The target is a type II toxin-antitoxin system antitoxin of the MqsA family, from Succinimonas sp.; the sequence used may represent a single domain.

Target sequence: MMKARKTFCEECRSETAYAVSAGTMTGAIRNKEYSYTGKTARCAVCGSPVFVPEIVDANLRALYEAYREQNGIIALDKIQEIPAKYGLDKTELSLLLGWDAETFSRYYEGDLPAKDHSAVLTRLYCEPQFGAELLASPKKTPKAPA

Starting minibinder, 67 residues: QSSEEEAIEFFLKILKEFGLDKFFKDDEQLERFLHYLYRYFENSGSKFVNNEDMLEFFVQYYLKKIQ

Here is the predicted structure of the unmutated complex.
């Protein structure tokens, strides 16, 4: 017996156990369809689809990953390595790149960058000399001078 | 309670701005979806960043569940 995780089943009008299965799913981003390996959850009592937030979140992440792969967008895990690579916080990175202060944080959290921003992030990840040249530009101060 | 009501009003406003509210068959279905969004946001926190692509995904995913 699977460990009983429960969610609200609208058809049963109660909290029920659910079963999870994996399969190929599709979703659309900006009017183009993408295939990904996702999960569905069904009520163990009546078999109706049920809404499990953690499963929906995982499916969204898988859909976004498929989008990134097919469109040449930098992978999320690579974006998340950039702050440690440069010893900068997310706000400092946004300002270094000439972006609004919250922009890098949004990408770090999983938001999809446009191709031009993705290309800049890819260079930061792959090309240490590109990052070093940005840091060596004293006229570009991401924070107020100390 | 007041925080939940404010969040649900915010989500409804955003759905209307993107025209996504019109996919729901009635107000009851929309209200149920808004509560599911609130539970998602509460459990995930930072994942929702007022992004149309993310909201469209959630609307489409939710509606497939109840078709």

The target site combined a hydrophobic surface, including Phe51, Pro53, Val56, Leu60 and Leu63, with charged residues such as Glu10, Arg30, Asp57 and Asp111. All structures and outcomes here were computed, and none was checked by experiment.

The starting binder engaged this site mainly through its second and third helices. On helix 3, its Met54, Phe57, Phe58, Tyr61 and Tyr62 covered hydrophobic target residues, while on helix 2, its Arg32, Tyr36 and Tyr40 reached acidic ones. Each candidate carried one or more script-chosen changes to the binder and was compared with the running best, initially the starting design.

## Candidate 1: M54Y and F58R

M54Y and F58R, both in helix 3, gave a candidate inferior by the score to the start. Binder Met54 had rested against target Leu60 and made a backbone hydrogen bond to target Tyr64, while binder Phe58 had covered target Val56. No reliable pose emerged for the candidate. Burying a charged arginine beside valine could be costly, but the bulkier tyrosine may also have fitted poorly.

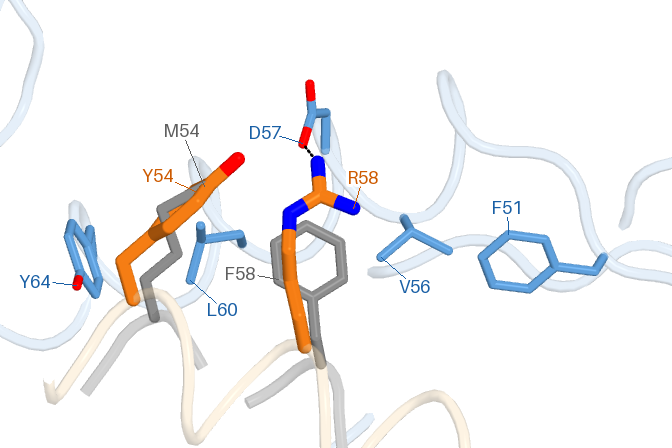
M54Y and F58R near target Phe51, Val56 and Leu60, with old side chains gray, new ones orange and target residues blue. In every panel, a dashed line is a polar contact in that particular model; the discussion ignores those that don't recur across predictions.

## Candidate 2: Y36I and Y62V

With Y36I in helix 2 and Y62V in helix 3, the design was inferior by the score. Both tyrosines had touched target Phe51 and hydrogen-bonded to target Glu10. Isoleucine and valine remain hydrophobic but offer less reach and no hydroxyl. That may explain the result, although the new complex was too uncertain to interpret.

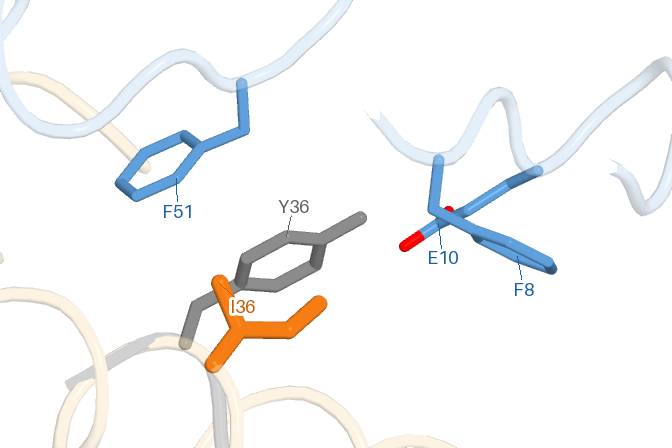
Y36I, overlaid on the earlier pose, beside target Phe8, Glu10 and Phe51.

## Candidate 3: Y40L, S46R and Y62R

The combination of Y40L, S46R and Y62R proved inferior by the score. Binder Tyr40 had lain against target Pro53 and hydrogen-bonded to target Asp57, whereas the binder's loop residue Ser46 had no lasting contact. Leucine cannot make that bond, and arginine at position 62 replaced an aromatic partner of target Phe51 with a charged one. Without a dependable pose, the cause remained open.

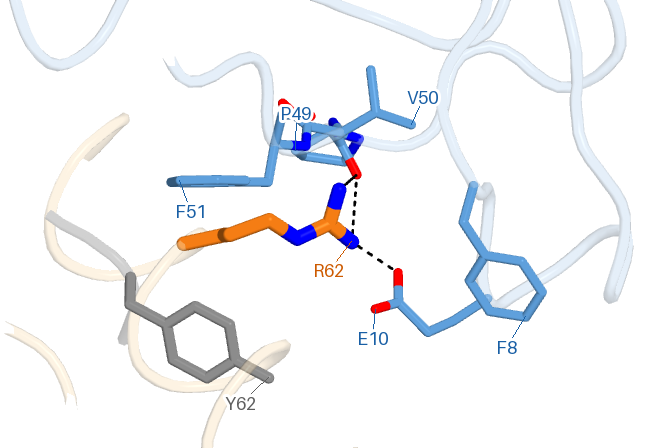
Y62R with target Phe8, Glu10, Pro49, Val50 and Phe51.

## Candidate 4: H35R

H35R, in helix 2, was superior by the score and became the running best. Neither histidine nor arginine held a steady target contact here. Elsewhere, binder Phe57 gained packing against target Val56, and binder Met54 lost its backbone bond to target Tyr64. Added positive charge might suit the site's acidic residues, but the contacts did not clearly explain the gain.

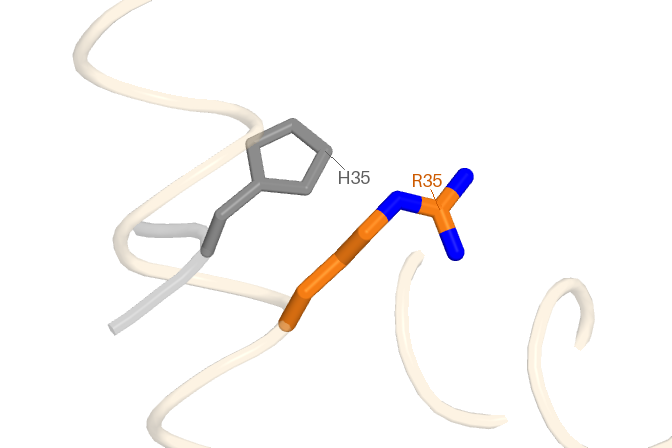
H35R, with no target residue near enough to be drawn.

## Candidate 5: Y40F and Y61N

Y40F with Y61N was far inferior by the score to the running best. Binder Tyr40 had hydrogen-bonded to target Asp57, and binder Tyr61 had contacted the target's Phe51 and Val56 while bonding to its Asn59. The changes removed a hydroxyl at one position and an entire ring at the other. Either loss could have mattered, and the binder could not be placed reliably.

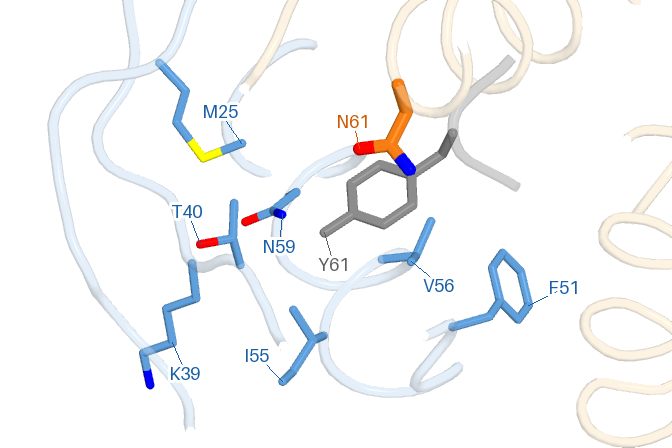
Y61N among target residues including Met25, Phe51, Val56 and Asn59.

## Candidate 6: G45P

The loop change G45P left the score about level and was not kept. Glycine had made no consistent contact, and proline only grazed the target's Asp57 and Arg61; binder Ile66 also came against target Glu10. Proline restricts the backbone, and the loop appeared to tolerate this without benefiting.

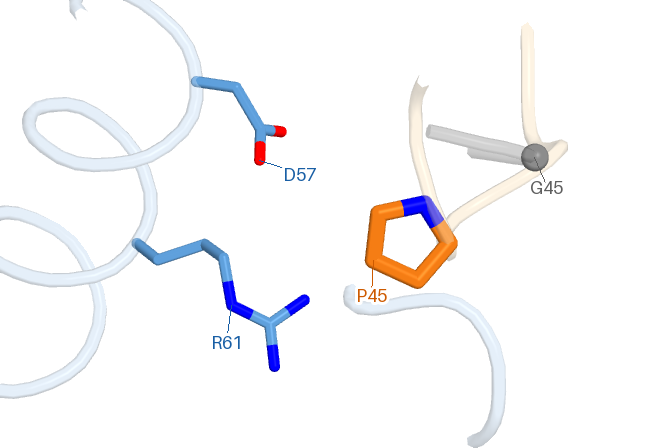
G45P near target Asp57 and Arg61, with the old binder overlaid on the new pose.

## Candidate 7: Y36F

Y36F alone made the design far inferior by the score. In the running best, binder Tyr36 had leaned on target Phe51, and the candidate yielded no trustworthy pose. Only a hydroxyl was removed, but its original bond to target Glu10 was no longer a steady contact, so the interface did not explain so large a drop.

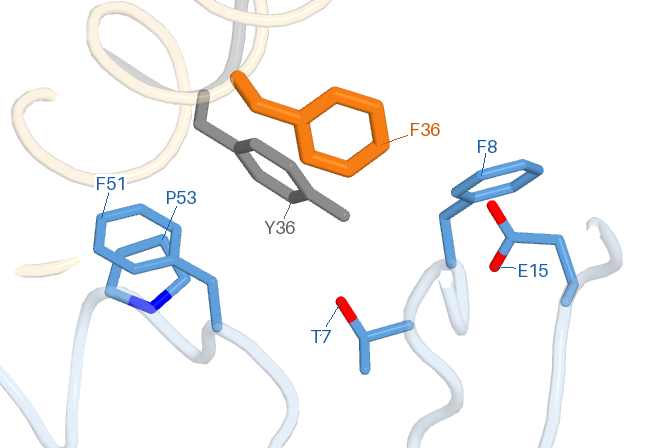
Y36F, superimposed on the earlier pose, near target Phe8, Phe51 and Pro53.

## Candidate 8: F48R and D53E

Pairing F48R in the loop with D53E in helix 3 produced a candidate far inferior by the score. Binder Phe48 had only brushed the target's Glu109 and Gly110, while binder Asp53 had formed a salt bridge with target Arg30. Glutamate keeps the charge but lengthens the side chain, which might have disturbed that pairing. The pose was uncertain, however, and the changes could not be separated.

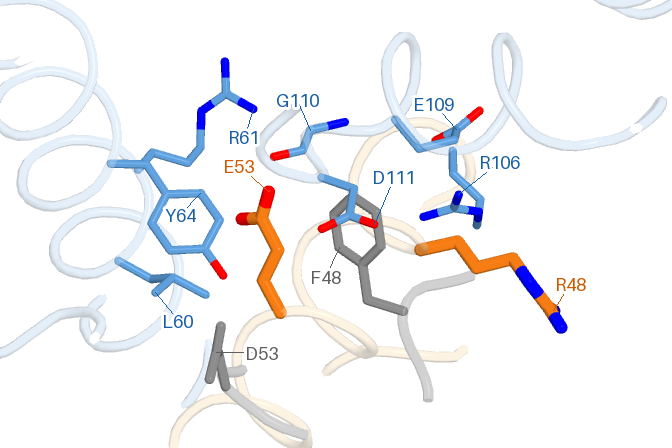
F48R and D53E on the earlier pose, with target residues including Glu109, Gly110 and Asp111.

## Candidate 9: Y36V, G45P and K64Q

Together, Y36V, G45P and K64Q were far superior by the score, and all joined H35R in the running best. Binder Val36 preserved the packing on target Phe51, and binder Pro45 had no steady contact. In helix 3, binder Gln64 hydrogen-bonded to the backbone of target Thr26, where lysine had made no lasting contact. An amide can both donate and accept hydrogen bonds, which suits exposed strand backbone.

Other contacts shifted too. Binder Arg32 switched its salt bridge from target Glu10 to Glu11, while binder Arg39 paired with target Glu10 and lay against target Phe8. The binder's Phe57 and Tyr61 lost contact with target Val56. The smaller valine may have let helix 2 settle differently, but no single change could be credited.

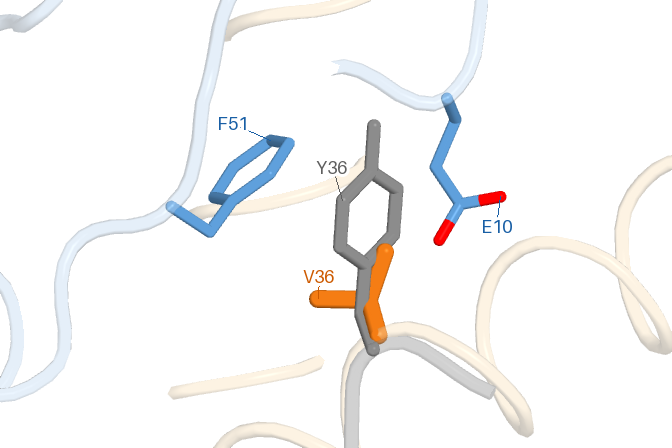
Y36V beside target Glu10 and Phe51, with the old binder laid over the new pose.

## Candidate 10: F48R and N50P

The loop changes F48R and N50P scored about the same as the running best and were set aside. Unlike the phenylalanine, binder Arg48 engaged the target, touching its Glu109, bonding to that residue's backbone and forming a salt bridge with its Asp111. Binder position 50 remained without steady contact, and binder Lys65 lost its packing on target Pro49. Exposed polar contacts compete with water, which may be why they brought no net gain.

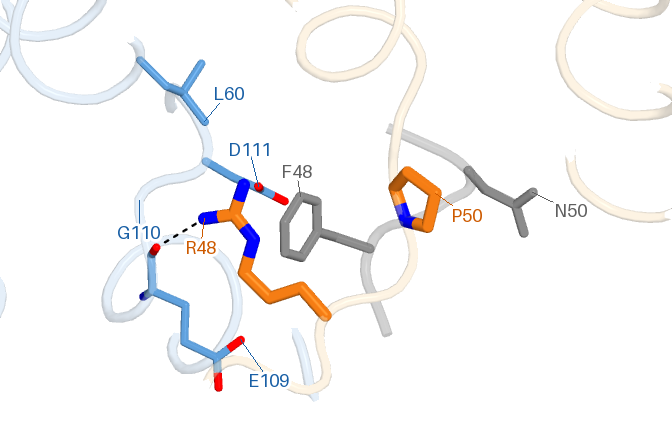
F48R and N50P near target Glu109, Gly110 and Asp111, with the old binder placed on the new pose.

## Candidate 11: F58W

F58W was roughly equivalent by the score and was not adopted. The larger ring retained contact with target Val56 and extended to target Phe51. Contacts also appeared elsewhere, including binder Met54's backbone bond to target Tyr64, but binder Tyr40 left target Val56 and binder Lys65 lost its bond to target Thr40. The gains and losses may have cancelled.

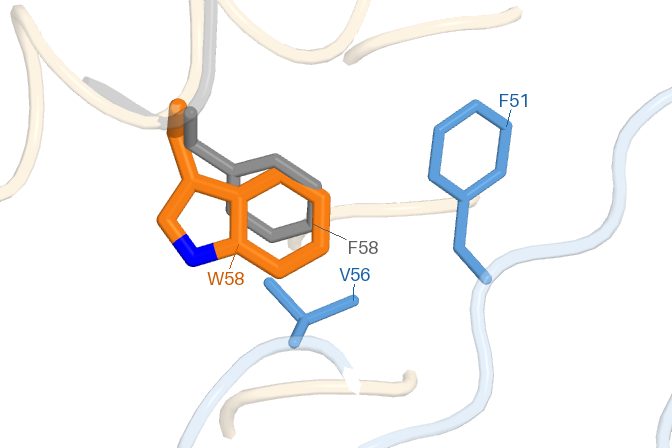
F58W alongside target Phe51 and Val56.

## Candidate 12: Y40F

On its own, Y40F was inferior by the score. The phenylalanine still lay against the target's Pro53, Val56 and Asp57, but could not hydrogen-bond to the aspartate. This suggested that the tyrosine hydroxyl was useful, even though binder Ser46 now bonded to target Asp57. Binder Asp53 also approached the like-charged target Asp111, and binder Lys65 lost its bond to target Thr40, possibly adding to the cost.

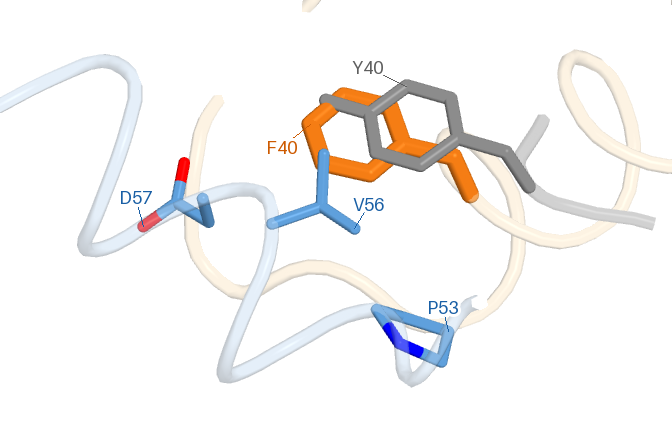
Y40F next to target Pro53, Val56 and Asp57.

## Candidate 13: F58A, Q60S and K65E

Changing helix 3 with F58A, Q60S and K65E gave a design inferior by the score. Binder Ala58 lost the packing on target Val56 and scarcely reached target Phe51. Binder Gln60 had touched target Ala28 and bonded to its backbone, whereas the shorter serine only skimmed it. Binder Glu65 gained a salt bridge with target Arg42 and stayed on target Pro49, but gave up lysine's contacts with the target's Thr40 and Phe51. The new charge pair and added packing elsewhere apparently did not offset these losses.

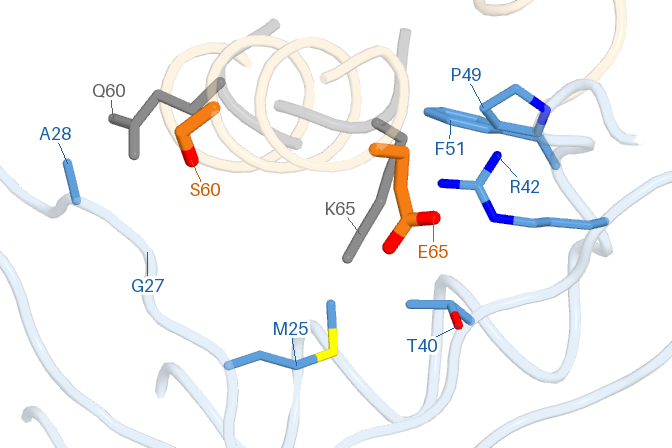
K65E and Q60S with target residues including Ala28, Thr40, Arg42 and Pro49.

## Candidate 14: Y40F and F58L

The candidate carrying Y40F and F58L was far inferior by the score. Binder Phe40 added packing on target Phe51 but again lacked the bond to target Asp57, and binder Leu58 hardly reached target Val56. Binder Arg39 lost the target's Phe8 and Glu10, while binder Arg32 returned from target Glu11 to Glu10. The drop exceeded that from Y40F alone, suggesting that leucine replaced the ring poorly in this setting.

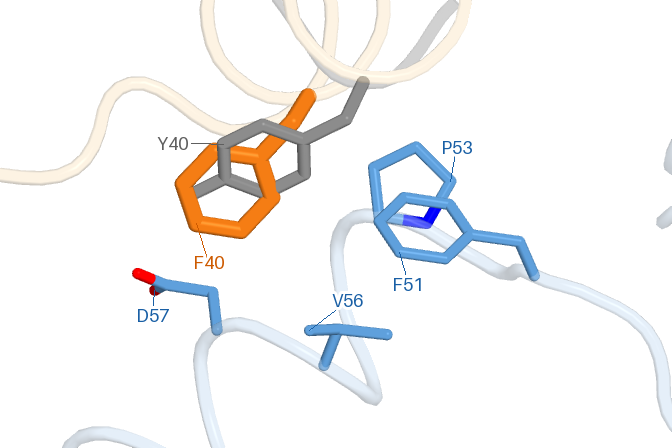
Y40F amid target Phe51, Pro53, Val56 and Asp57.

## Candidate 15: R32G, N43A and Y62H

R32G, N43A and Y62H came out far inferior by the score. Glycine removed the salt bridge to target Glu11 and may have destabilized helix 2. Farther along that helix, binder Ala43 touched target Pro53, as asparagine had. The smaller, more polar binder His62 lost tyrosine's contact with target Phe51, and binder Tyr61 lost a bond to the backbone of target Lys39. R32G and Y62H seemed the likelier causes, though neither was isolated.

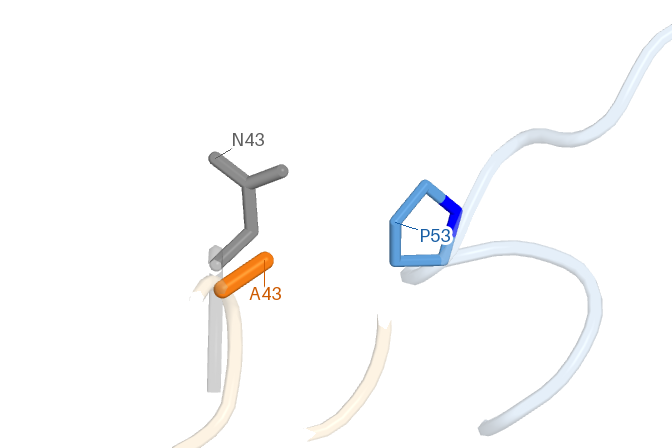
N43A beside target Pro53.

## Candidate 16: R39V, M54V and F57N

After R39V, M54V and F57N, the design was far inferior by the score and had no well-defined pose. Binder Arg39 had engaged the target's Phe8 and Glu10, binder Met54 its Leu60, and binder Phe57 its Asn59, Leu60 and Leu63. The changes removed a charge, shortened a hydrophobic side chain and exchanged a leucine-facing ring for a polar amide. Any of these could have contributed.

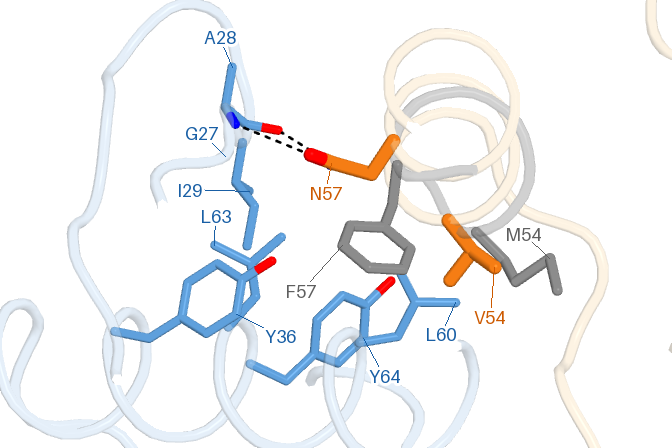
F57N and M54V near target residues including Leu60, Leu63 and Tyr64.

## Candidate 17: F48R and K65M

F48R combined with K65M was superior by the score and became the running best. Binder Arg48, like the phenylalanine before it, had no steady contact. Binder Met65 kept lysine's packing on the target's Thr40, Pro49 and Phe51, lacked its hydrogen bond to that threonine, and gained a backbone bond to target Arg42. Binder Asn43 lost contact with target Pro53. Methionine plausibly suited this largely nonpolar patch by offering length without charge, although it was never tested alone.

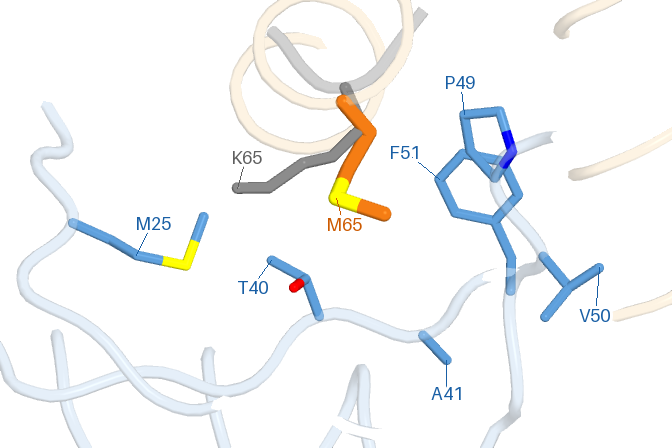
K65M with target residues including Thr40, Pro49 and Phe51.

## The overall best design

Candidate 17 was the overall best, far superior by the score to the start, with a confidently predicted interface. It carried H35R, Y36V, G45P, F48R, K64Q and K65M. In this complex, binder Arg35 formed a salt bridge with target Glu10, a contact it had lacked when introduced.

Final sequence: QSSEEEAIEFFLKILKEFGLDKFFKDDEQLERFLRVLYRYFENSPSKRVNNEDMLEFFVQYYLQMIQ

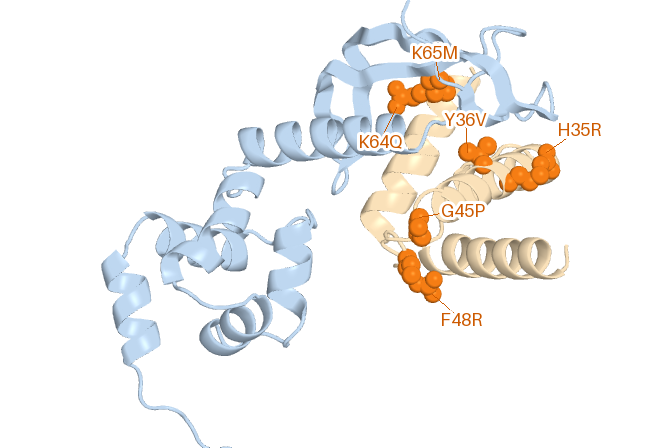
The final complex, with the target pale blue, the binder pale orange and side chains that differ from the start as orange spheres.

## What the predictions favored

The predictions favored a hydrophobic, aromatic-rich face on binder helix 3. Its Met54 and Phe57 covered target Leu60, while its Phe58, Tyr61, Tyr62 and Met65 spanned the target's Val56, Phe51 and Pro49. Binder position 58 accepted phenylalanine or tryptophan, whereas smaller or charged replacements appeared only in inferior combinations. On binder helix 2, position 40 preferred tyrosine, whose hydroxyl reached target Asp57. Binder position 36 followed no simple size rule: valine succeeded alongside other changes, while phenylalanine alone fared badly.

Around this core, the best model placed the binder's Arg35 and Arg39 at target Glu10, its Asp53 at target Arg30 and its Asn51 at target Asp111. Glutamines at binder positions 60 and 64 reached the target's strand backbone. The predictions argued against removing binder Tyr40's hydroxyl and, on evidence from combined changes, against making the central aromatics smaller or more polar. Extra loop contacts were not in themselves enough to improve a design.